The target is a bacterial DUF433 domain-containing protein, or possibly one domain of it. The site is mostly loop, mixing basic and hydrophobic side chains with exposed backbone, and is bordered by helices carrying acidic and aromatic residues.

Target sequence: MTAEQKARLSEVIWVDPERLSGTPCFKGTRVPVQHLLDYIEGSSTIDEFFQDYPSVTREQVIQFLELGKDQLVECVSS

The binder is an antibody Fv, starting as: VH: EVQLQQPGPVLVKPGASVRMSCKASGYTFTDYSLNWVKQSHGKSLEWIGIINPGDGLTKYNQKFKGKATLTVDTSSSTAYMELNSLTSEDSAVYYCTRFQLEDPDDIGKSYWGQGTSVTVSS VL: DVVLTQTPLSLPVNIGDQASISCKSTKSLLLSNGIDYLDWYLQKPGQSPQLLIYLVSNRASGVPDRFSGSGSGTDFTLKISRVEAEDLGVYYCFQGDKHYTFGSGTKLEIK

Modelled complex:
Amino acid sequence: MTAEQKARLSEVIWVDPERLSGTPCFKGTRVPVQHLLDYIEGSSTIDEFFQDYPSVTREQVIQFLELGKDQLVECVSS
Amino acid sequence: EVQLQQPGPVLVKPGASVRMSCKASGYTFTDYSLNWVKQSHGKSLEWIGIINPGDGLTKYNQKFKGKATLTVDTSSSTAYMELNSLTSEDSAVYYCTRFQLEDPDDIGKSYWGQGTSVTVSS
Amino acid sequence: DVVLTQTPLSLPVNIGDQASISCKSTKSLLLSNGIDYLDWYLQKPGQSPQLLIYLVSNRASGVPDRFSGSGSGTDFTLKISRVEAEDLGVYYCFQGDKHYTFGSGTKLEIK
Repeated sequence: MTAEQKARLSEVIWVDPERLSGTPCFKGTRVPVQHLLDYIEGSSTIDEFFQDYPSVTREQVIQFLELGKDQLVECVSS
Repeated sequence: EVQLQQPGPVLVKPGASVRMSCKASGYTFTDYSLNWVKQSHGKSLEWIGIINPGDGLTKYNQKFKGKATLTVDTSSSTAYMELNSLTSEDSAVYYCTRFQLEDPDDIGKSYWGQGTSVTVSS
Repeated sequence: DVVLTQTPLSLPVNIGDQASISCKSTKSLLLSNGIDYLDWYLQKPGQSPQLLIYLVSNRASGVPDRFSGSGSGTDFTLKISRVEAEDLGVYYCFQGDKHYTFGSGTKLEIK
């Protein structure tokens, strides 16, 4: 992961290995990133996630997903 | 320094509406949600609702749907709560607050306004 | 919906006593990450509430170590090992994950 990608990621999530067993949360919240995945992997929608956790913005989720996609694409292209 | 400033006491008549402010400073207003909490005299704290200034989305405690309306003005870093159709049951202190978050700069902290006392009296 | 019930509702103590406050939830607060989203607040007379303990057992900034929290799932406890006059006020547990809820409150007061 490049320094630029790491800087972009730190704008959307926060993780502390000493707290919450290293559970990553959306920046500015106490909402684990895994909650988003639990909704999408279950029968719920992303809109239902935003209704239940309004402290997480759509922009944060989009940036998180785009960074994840960019990292995976970089791994297969190298 | 994070601060949430609320106006002093207000006296209103039954049936009227009131709109109170919560002016935020010391942080980027659109990065953090704000919550509103009611405390009636001699009673517990009740969560009213949350607003995300980044996109304007709100969620309300079912008890306060139709009673409270949360809005923000991002240009002035100010959140507002309006209470309609006031009765004596609405007489309380109302707080705005930013609950504890996992942000490394604010670990183990929450921020509360000083509260606005609303008295509904004929 | 989650309901948090505290016992006792009033807790008279002498300075130097140990105090213990219970918070019971109608539903488990344990999330899939193994963490219970249960906090404790103290409201001193004439003041706004202030964070005391977050996520069951972590002391908030500036909170003395005589305060401790424990519990899991539906049963949580706040303990004060040696009560001081500055500890007087109302203690609230709080569930802060999906649907925010305050407990019924426990007033700590001197006998």

All structures and binding effects here come from computation rather than observation. Numbering is sequential along each chain. Antibody residues are labelled heavy or light, and unlabelled ones are the target's. Each round is compared with the baseline, the best design so far.

Let's begin with arginine in place of light Lys98. It is predicted to hurt binding. The lysine, in CDR-L3, makes a salt bridge with Asp52, hydrogen-bonds to Tyr39 and lies against Tyr53. Arginine keeps the charge, but the variant cannot be placed reliably on the target, so we can only guess that its broader tip fits poorly.

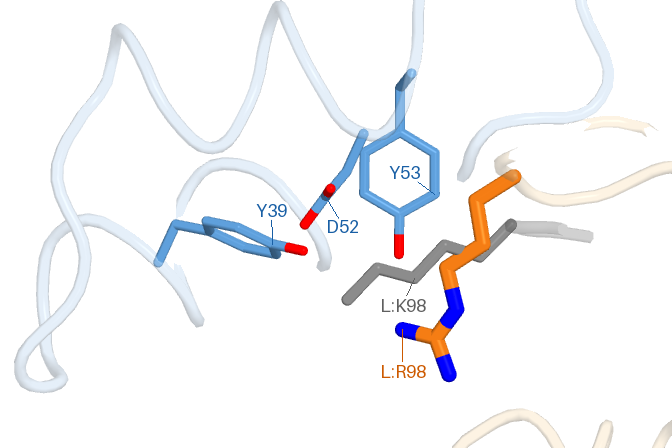
Arginine in place of light Lys98 near Tyr39, Asp52 and Tyr53, with the old side chain gray, the new orange and the target blue. Only one of the repeated predictions is pictured each time, with dashes for its possible hydrogen bonds; only those that persist from model to model count as bonds in the text.

The variant with glutamate in place of heavy Pro104 is expected to bind less tightly. The proline rests on Trp14, whereas glutamate only grazes Trp14, Asp16 and Arg19. CDR-H3 probably misses both the ring's nonpolar surface and its stiffness.

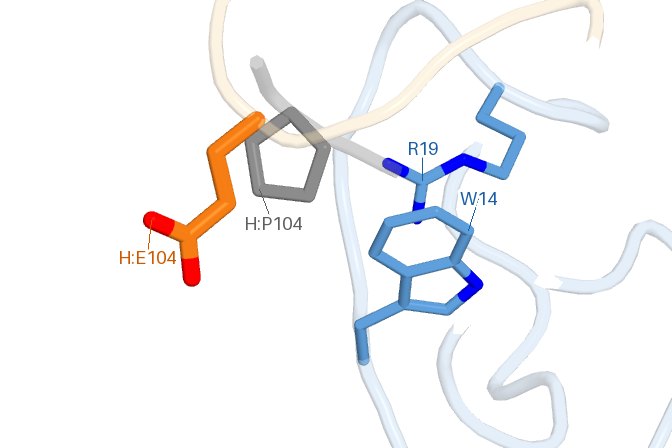
Glutamate in place of heavy Pro104, with Trp14 and Arg19.

For threonine in place of heavy Leu101, predicted binding is up. Leucine touches Thr29, while threonine reaches Gly28 as well. Elsewhere, new contacts include a hydrogen bond from the light Gly96 backbone to Arg30, though light Asp97 loses its bond to His35. A shorter side chain may let CDR-H3 settle closer to the target loop. This becomes the baseline.

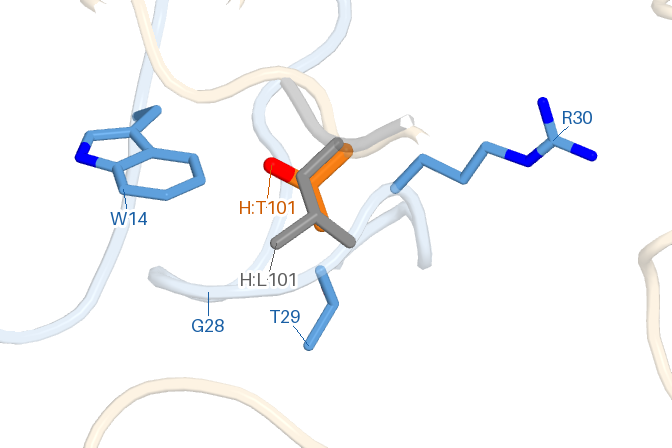
Threonine in place of heavy Leu101, with Trp14, Gly28, Thr29 and Arg30.

With glutamine in place of heavy Ser33, the modelled grip is far looser. Both residues contact Ser55, but the light Gly96 bond to Arg30 disappears and light Asn33 gains one to Thr23. These distant shifts suggest that the longer side chain nudges the whole Fv out of position.

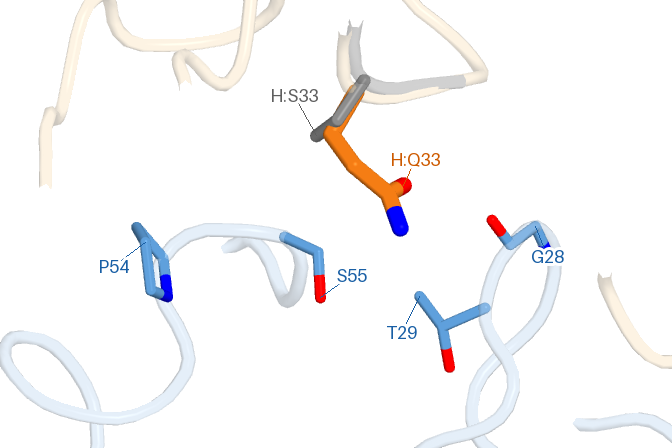
Glutamine in place of heavy Ser33, with Gly28, Thr29, Pro54 and Ser55.

Now take phenylalanine in place of heavy Asp31, together with leucine in place of light Ile35. Predicted binding hardly changes. The phenylalanine, like the aspartate, only skims Gly28, and leucine covers Leu20 as isoleucine does. Neither mutation is kept.

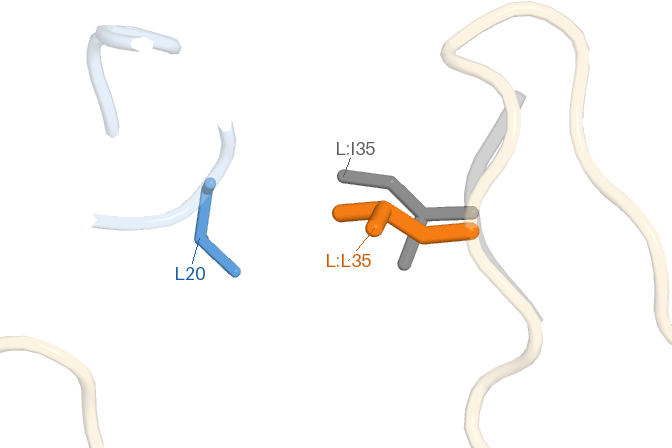
Leucine in place of light Ile35, with Leu20.

Aspartate in place of light Tyr54 should tighten binding, according to the prediction. This framework tyrosine lies against Arg19 and hydrogen-bonds to it. Aspartate instead makes salt bridges with Arg19 and Arg30, and heavy Glu102 also pairs with Arg30. Matching a basic patch with acid is the likely gain, and the mutation joins heavy Thr101 in the baseline.

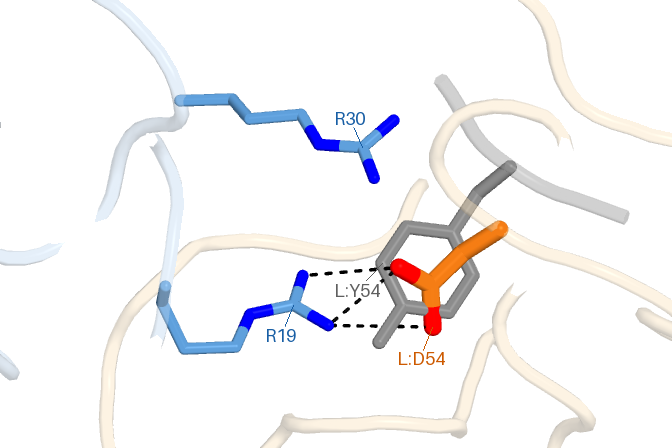
Aspartate in place of light Tyr54, with Arg19 and Arg30.

For leucine in place of heavy Asp55 plus lysine in place of light Tyr37, computed binding is sharply down. The aspartate only brushes Thr57, but the tyrosine contacts Leu20, Arg30 and Pro32 and hydrogen-bonds to the Arg30 backbone. No dependable pose emerges for the variant. Trading that ring for a positive charge beside an arginine is my suspect, though the pair cannot be separated.

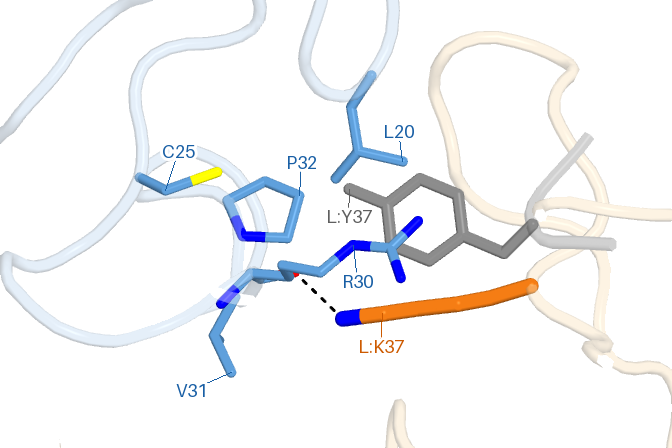
Lysine in place of light Tyr37, with Leu20, Cys25, Arg30, Val31 and Pro32.

Once leucine is in place of heavy Asn52, the predicted hold is much weaker. The asparagine, in CDR-H2, hydrogen-bonds to the backbone of Pro54 and Ser55. Leucine is similar in size but can only lean on Ser55, and heavy Lys59 loses its bond to the Asp52 backbone too. This exposed backbone seems to need polar partners.

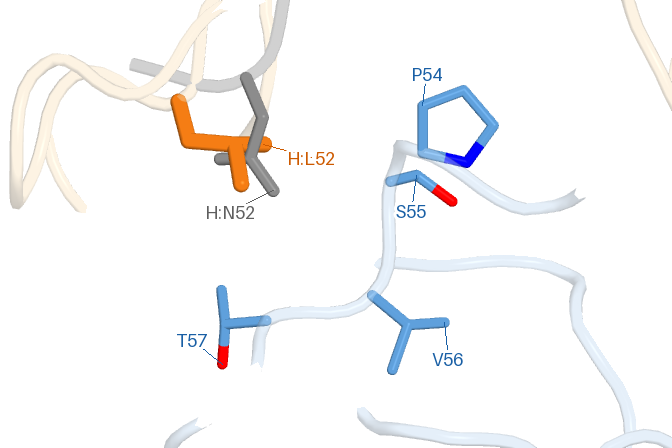
Leucine in place of heavy Asn52, with Pro54, Ser55, Val56 and Thr57.

Consider glycine in place of heavy Asp31. It hurts predicted binding badly. The aspartate's slight touch on Gly28 is too little to explain that, but heavy Thr101 and heavy Glu102 also lose their contacts with Thr29. Since phenylalanine is tolerated here in the earlier pair, charge is an unlikely cause. Glycine may loosen CDR-H1 and so disturb CDR-H3.

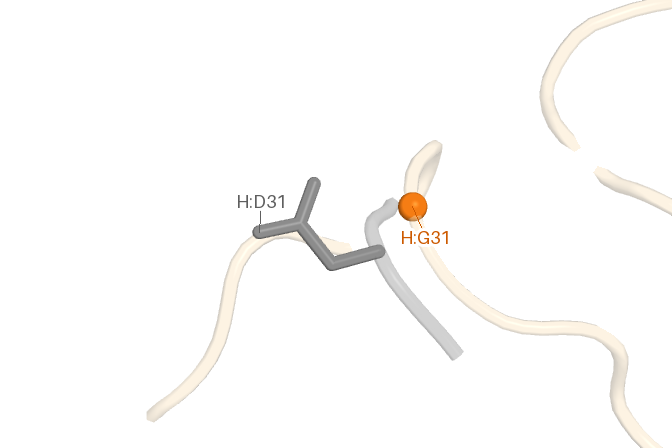
Glycine in place of heavy Asp31, with no target residue near enough to draw.

The variant with proline in place of heavy Gln100 and isoleucine in place of light Asn33 is expected to bind more tightly. The isoleucine gives up a hydrogen bond to Thr23 for nonpolar contact with Thr23, Pro32 and Gln34. The proline, like the glutamine, scarcely reaches Arg30, but could stiffen CDR-H3. Either or both may be responsible, and both enter the baseline.

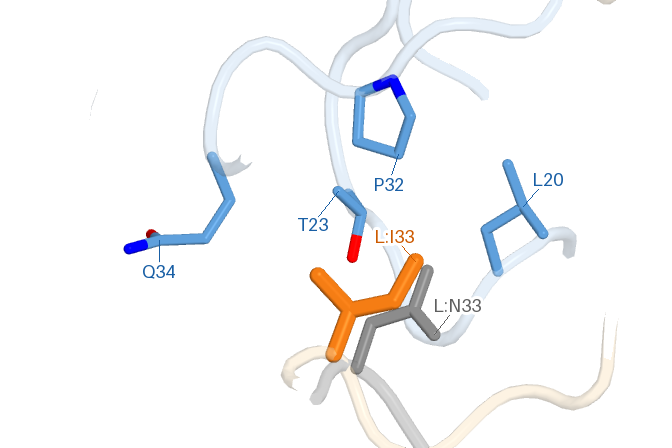
Isoleucine in place of light Asn33, with Leu20, Thr23, Pro32 and Gln34.

The call for glycine in place of heavy Glu102 is that predicted binding falls. The backbone hydrogen bond with Thr29 survives, but the salt bridge to Arg19 goes, as do contacts with Leu20, Cys25 and Arg30. The glutamate apparently contributes both its charge and its length.

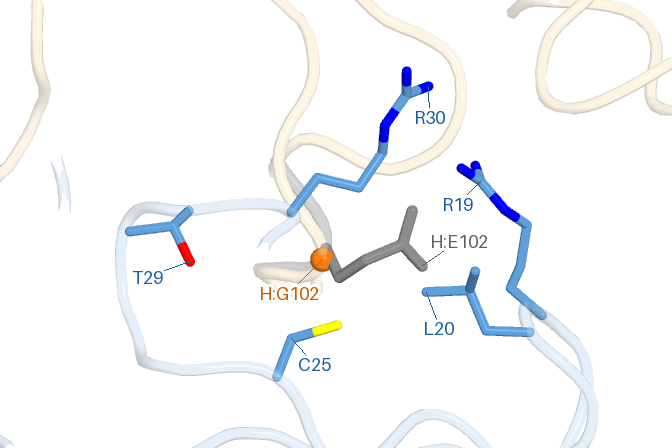
Glycine in place of heavy Glu102, with Arg19, Leu20, Cys25, Thr29 and Arg30.

With leucine in place of heavy Ile107, the modelled grip stays about the same. Either side chain rests against Arg19, so the branching seems unimportant. The baseline stands.

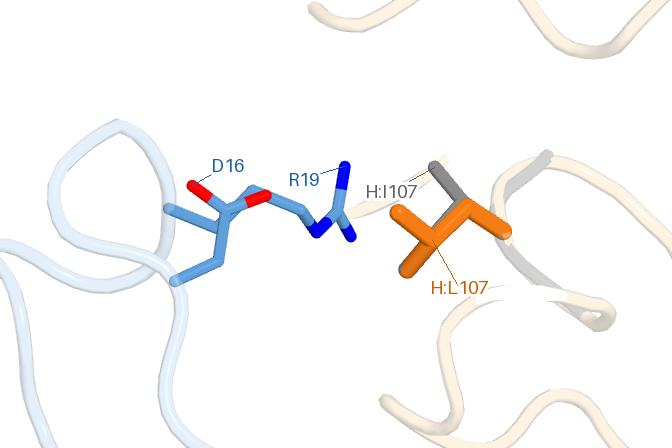
Leucine in place of heavy Ile107, with Asp16 and Arg19.

Let's turn to glutamate in place of heavy Ile107, with phenylalanine in place of light Leu31. The pair is predicted to hurt binding. Glutamate still touches Arg19 but brings its charge close to Asp16. Phenylalanine keeps the leucine's contact with His35, while light Tyr37 loses Leu20 and its bond to the Arg30 backbone. Repulsion, added bulk or both could be at work.

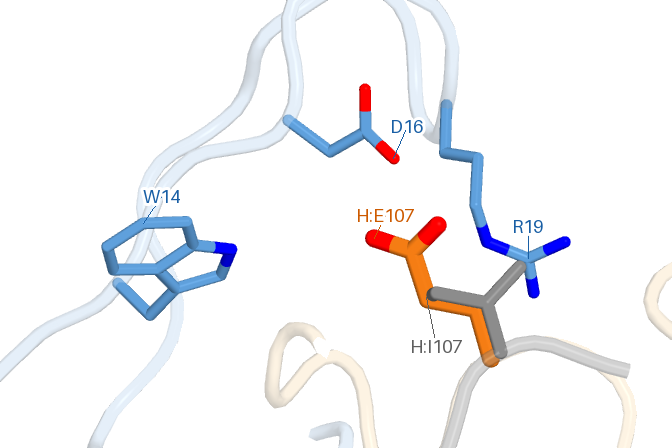
Glutamate in place of heavy Ile107, with Trp14, Asp16 and Arg19.

Arginine in place of heavy Leu57, combined with proline in place of heavy Ile107, should match the baseline in predicted binding. Where leucine hardly reaches Pro54, arginine hydrogen-bonds to the backbone of Phe50, Pro54 and Val56, and proline keeps the Arg19 contact. The new bonds may only repay the cost of stripping water from arginine. The pair is dropped.

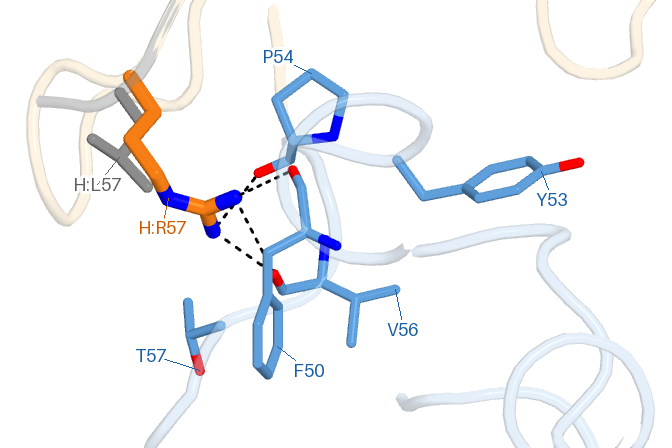
Arginine in place of heavy Leu57, with Phe50, Tyr53, Pro54, Val56 and Thr57.

For histidine in place of heavy Gly54, again with proline in place of heavy Ile107, computed binding is flat. Glycine has no lasting contact, whereas histidine touches Thr57 and hydrogen-bonds to Glu59. Meanwhile the proline only grazes Arg19, and heavy Asp103 loses its bond to the Gly28 backbone. Gains and losses may cancel, and neither mutation is kept.

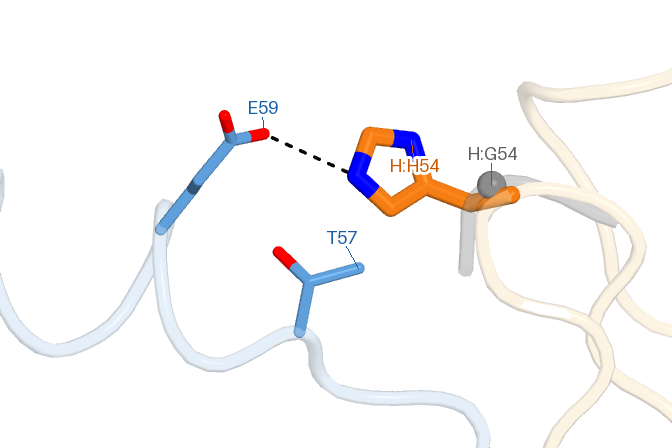
Histidine in place of heavy Gly54, with Thr57 and Glu59.

Once glutamine is in place of heavy Asp103, the expected grip is about as tight as before. Both hydrogen-bond to the Gly28 backbone, so the charge looks dispensable. Glutamine's extra contact with Lys27 brings no clear benefit, and the aspartate stays.

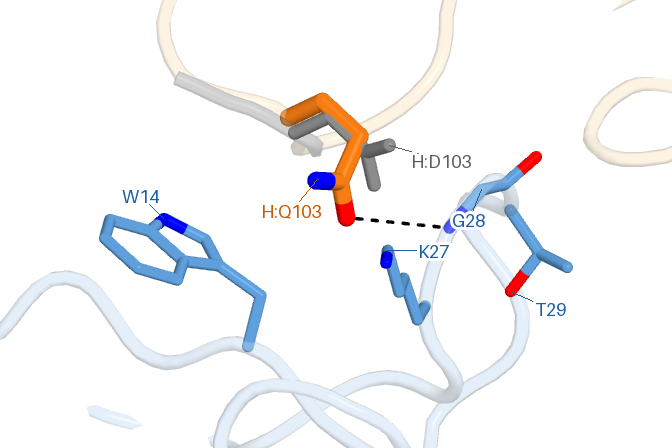
Glutamine in place of heavy Asp103, with Trp14, Lys27, Gly28 and Thr29.

Then there is asparagine in place of heavy Tyr32. It leaves predicted binding essentially unchanged. The ring's contact with Gly28 gives way to a hydrogen bond to that residue's backbone, apparently an even trade, and the baseline keeps tyrosine.

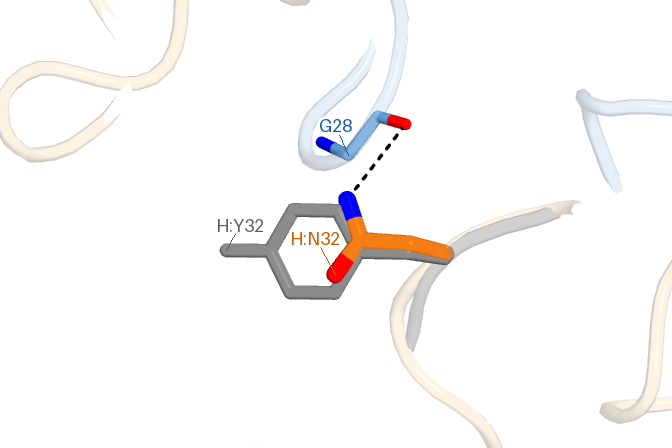
Asparagine in place of heavy Tyr32, with Gly28.

The best design overall carries heavy Pro100 and heavy Thr101 with light Ile33 and light Asp54. It is predicted to bind far better than the start, and its interface is modelled with confidence.

Final sequence: VH: EVQLQQPGPVLVKPGASVRMSCKASGYTFTDYSLNWVKQSHGKSLEWIGIINPGDGLTKYNQKFKGKATLTVDTSSSTAYMELNSLTSEDSAVYYCTRFPTEDPDDIGKSYWGQGTSVTVSS VL: DVVLTQTPLSLPVNIGDQASISCKSTKSLLLSIGIDYLDWYLQKPGQSPQLLIDLVSNRASGVPDRFSGSGSGTDFTLKISRVEAEDLGVYYCFQGDKHYTFGSGTKLEIK

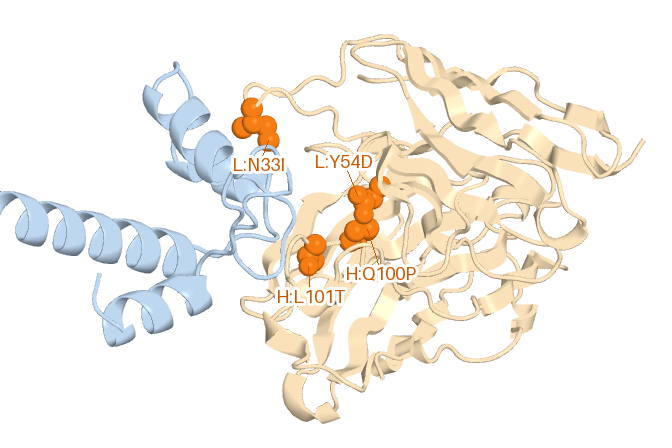
The final complex, target pale blue and binder pale orange, with side chains that differ from the start as orange spheres.

For this target, the predictions favor acids around Arg19 and Arg30, supplied by heavy Glu102, light Asp54 and light Asp39. They favor nonpolar cover for the neighbouring surface: heavy Pro104 on Trp14, light Tyr37 across Leu20 and Pro32, and probably light Ile33 beside Pro32. Along the stretch from Asp52 to Ser55, they favor light Lys98 for the salt bridge and heavy Asn52 for backbone hydrogen bonds. Compact side chains do best at heavy 33 and heavy 101, while heavy 32 and heavy 103 accept alternatives that still reach Gly28, and heavy 107 tolerates other nonpolar residues.

The predictions argue against glycine at heavy 31 or heavy 102, leucine at heavy 52, glutamate at heavy 104, and even arginine at light 98. Less certainly, since each comes from a paired change, they discourage a positive charge at light 37 and an acid facing Asp16. Extra hydrogen bonds at the rim of the site bring no clear predicted gain.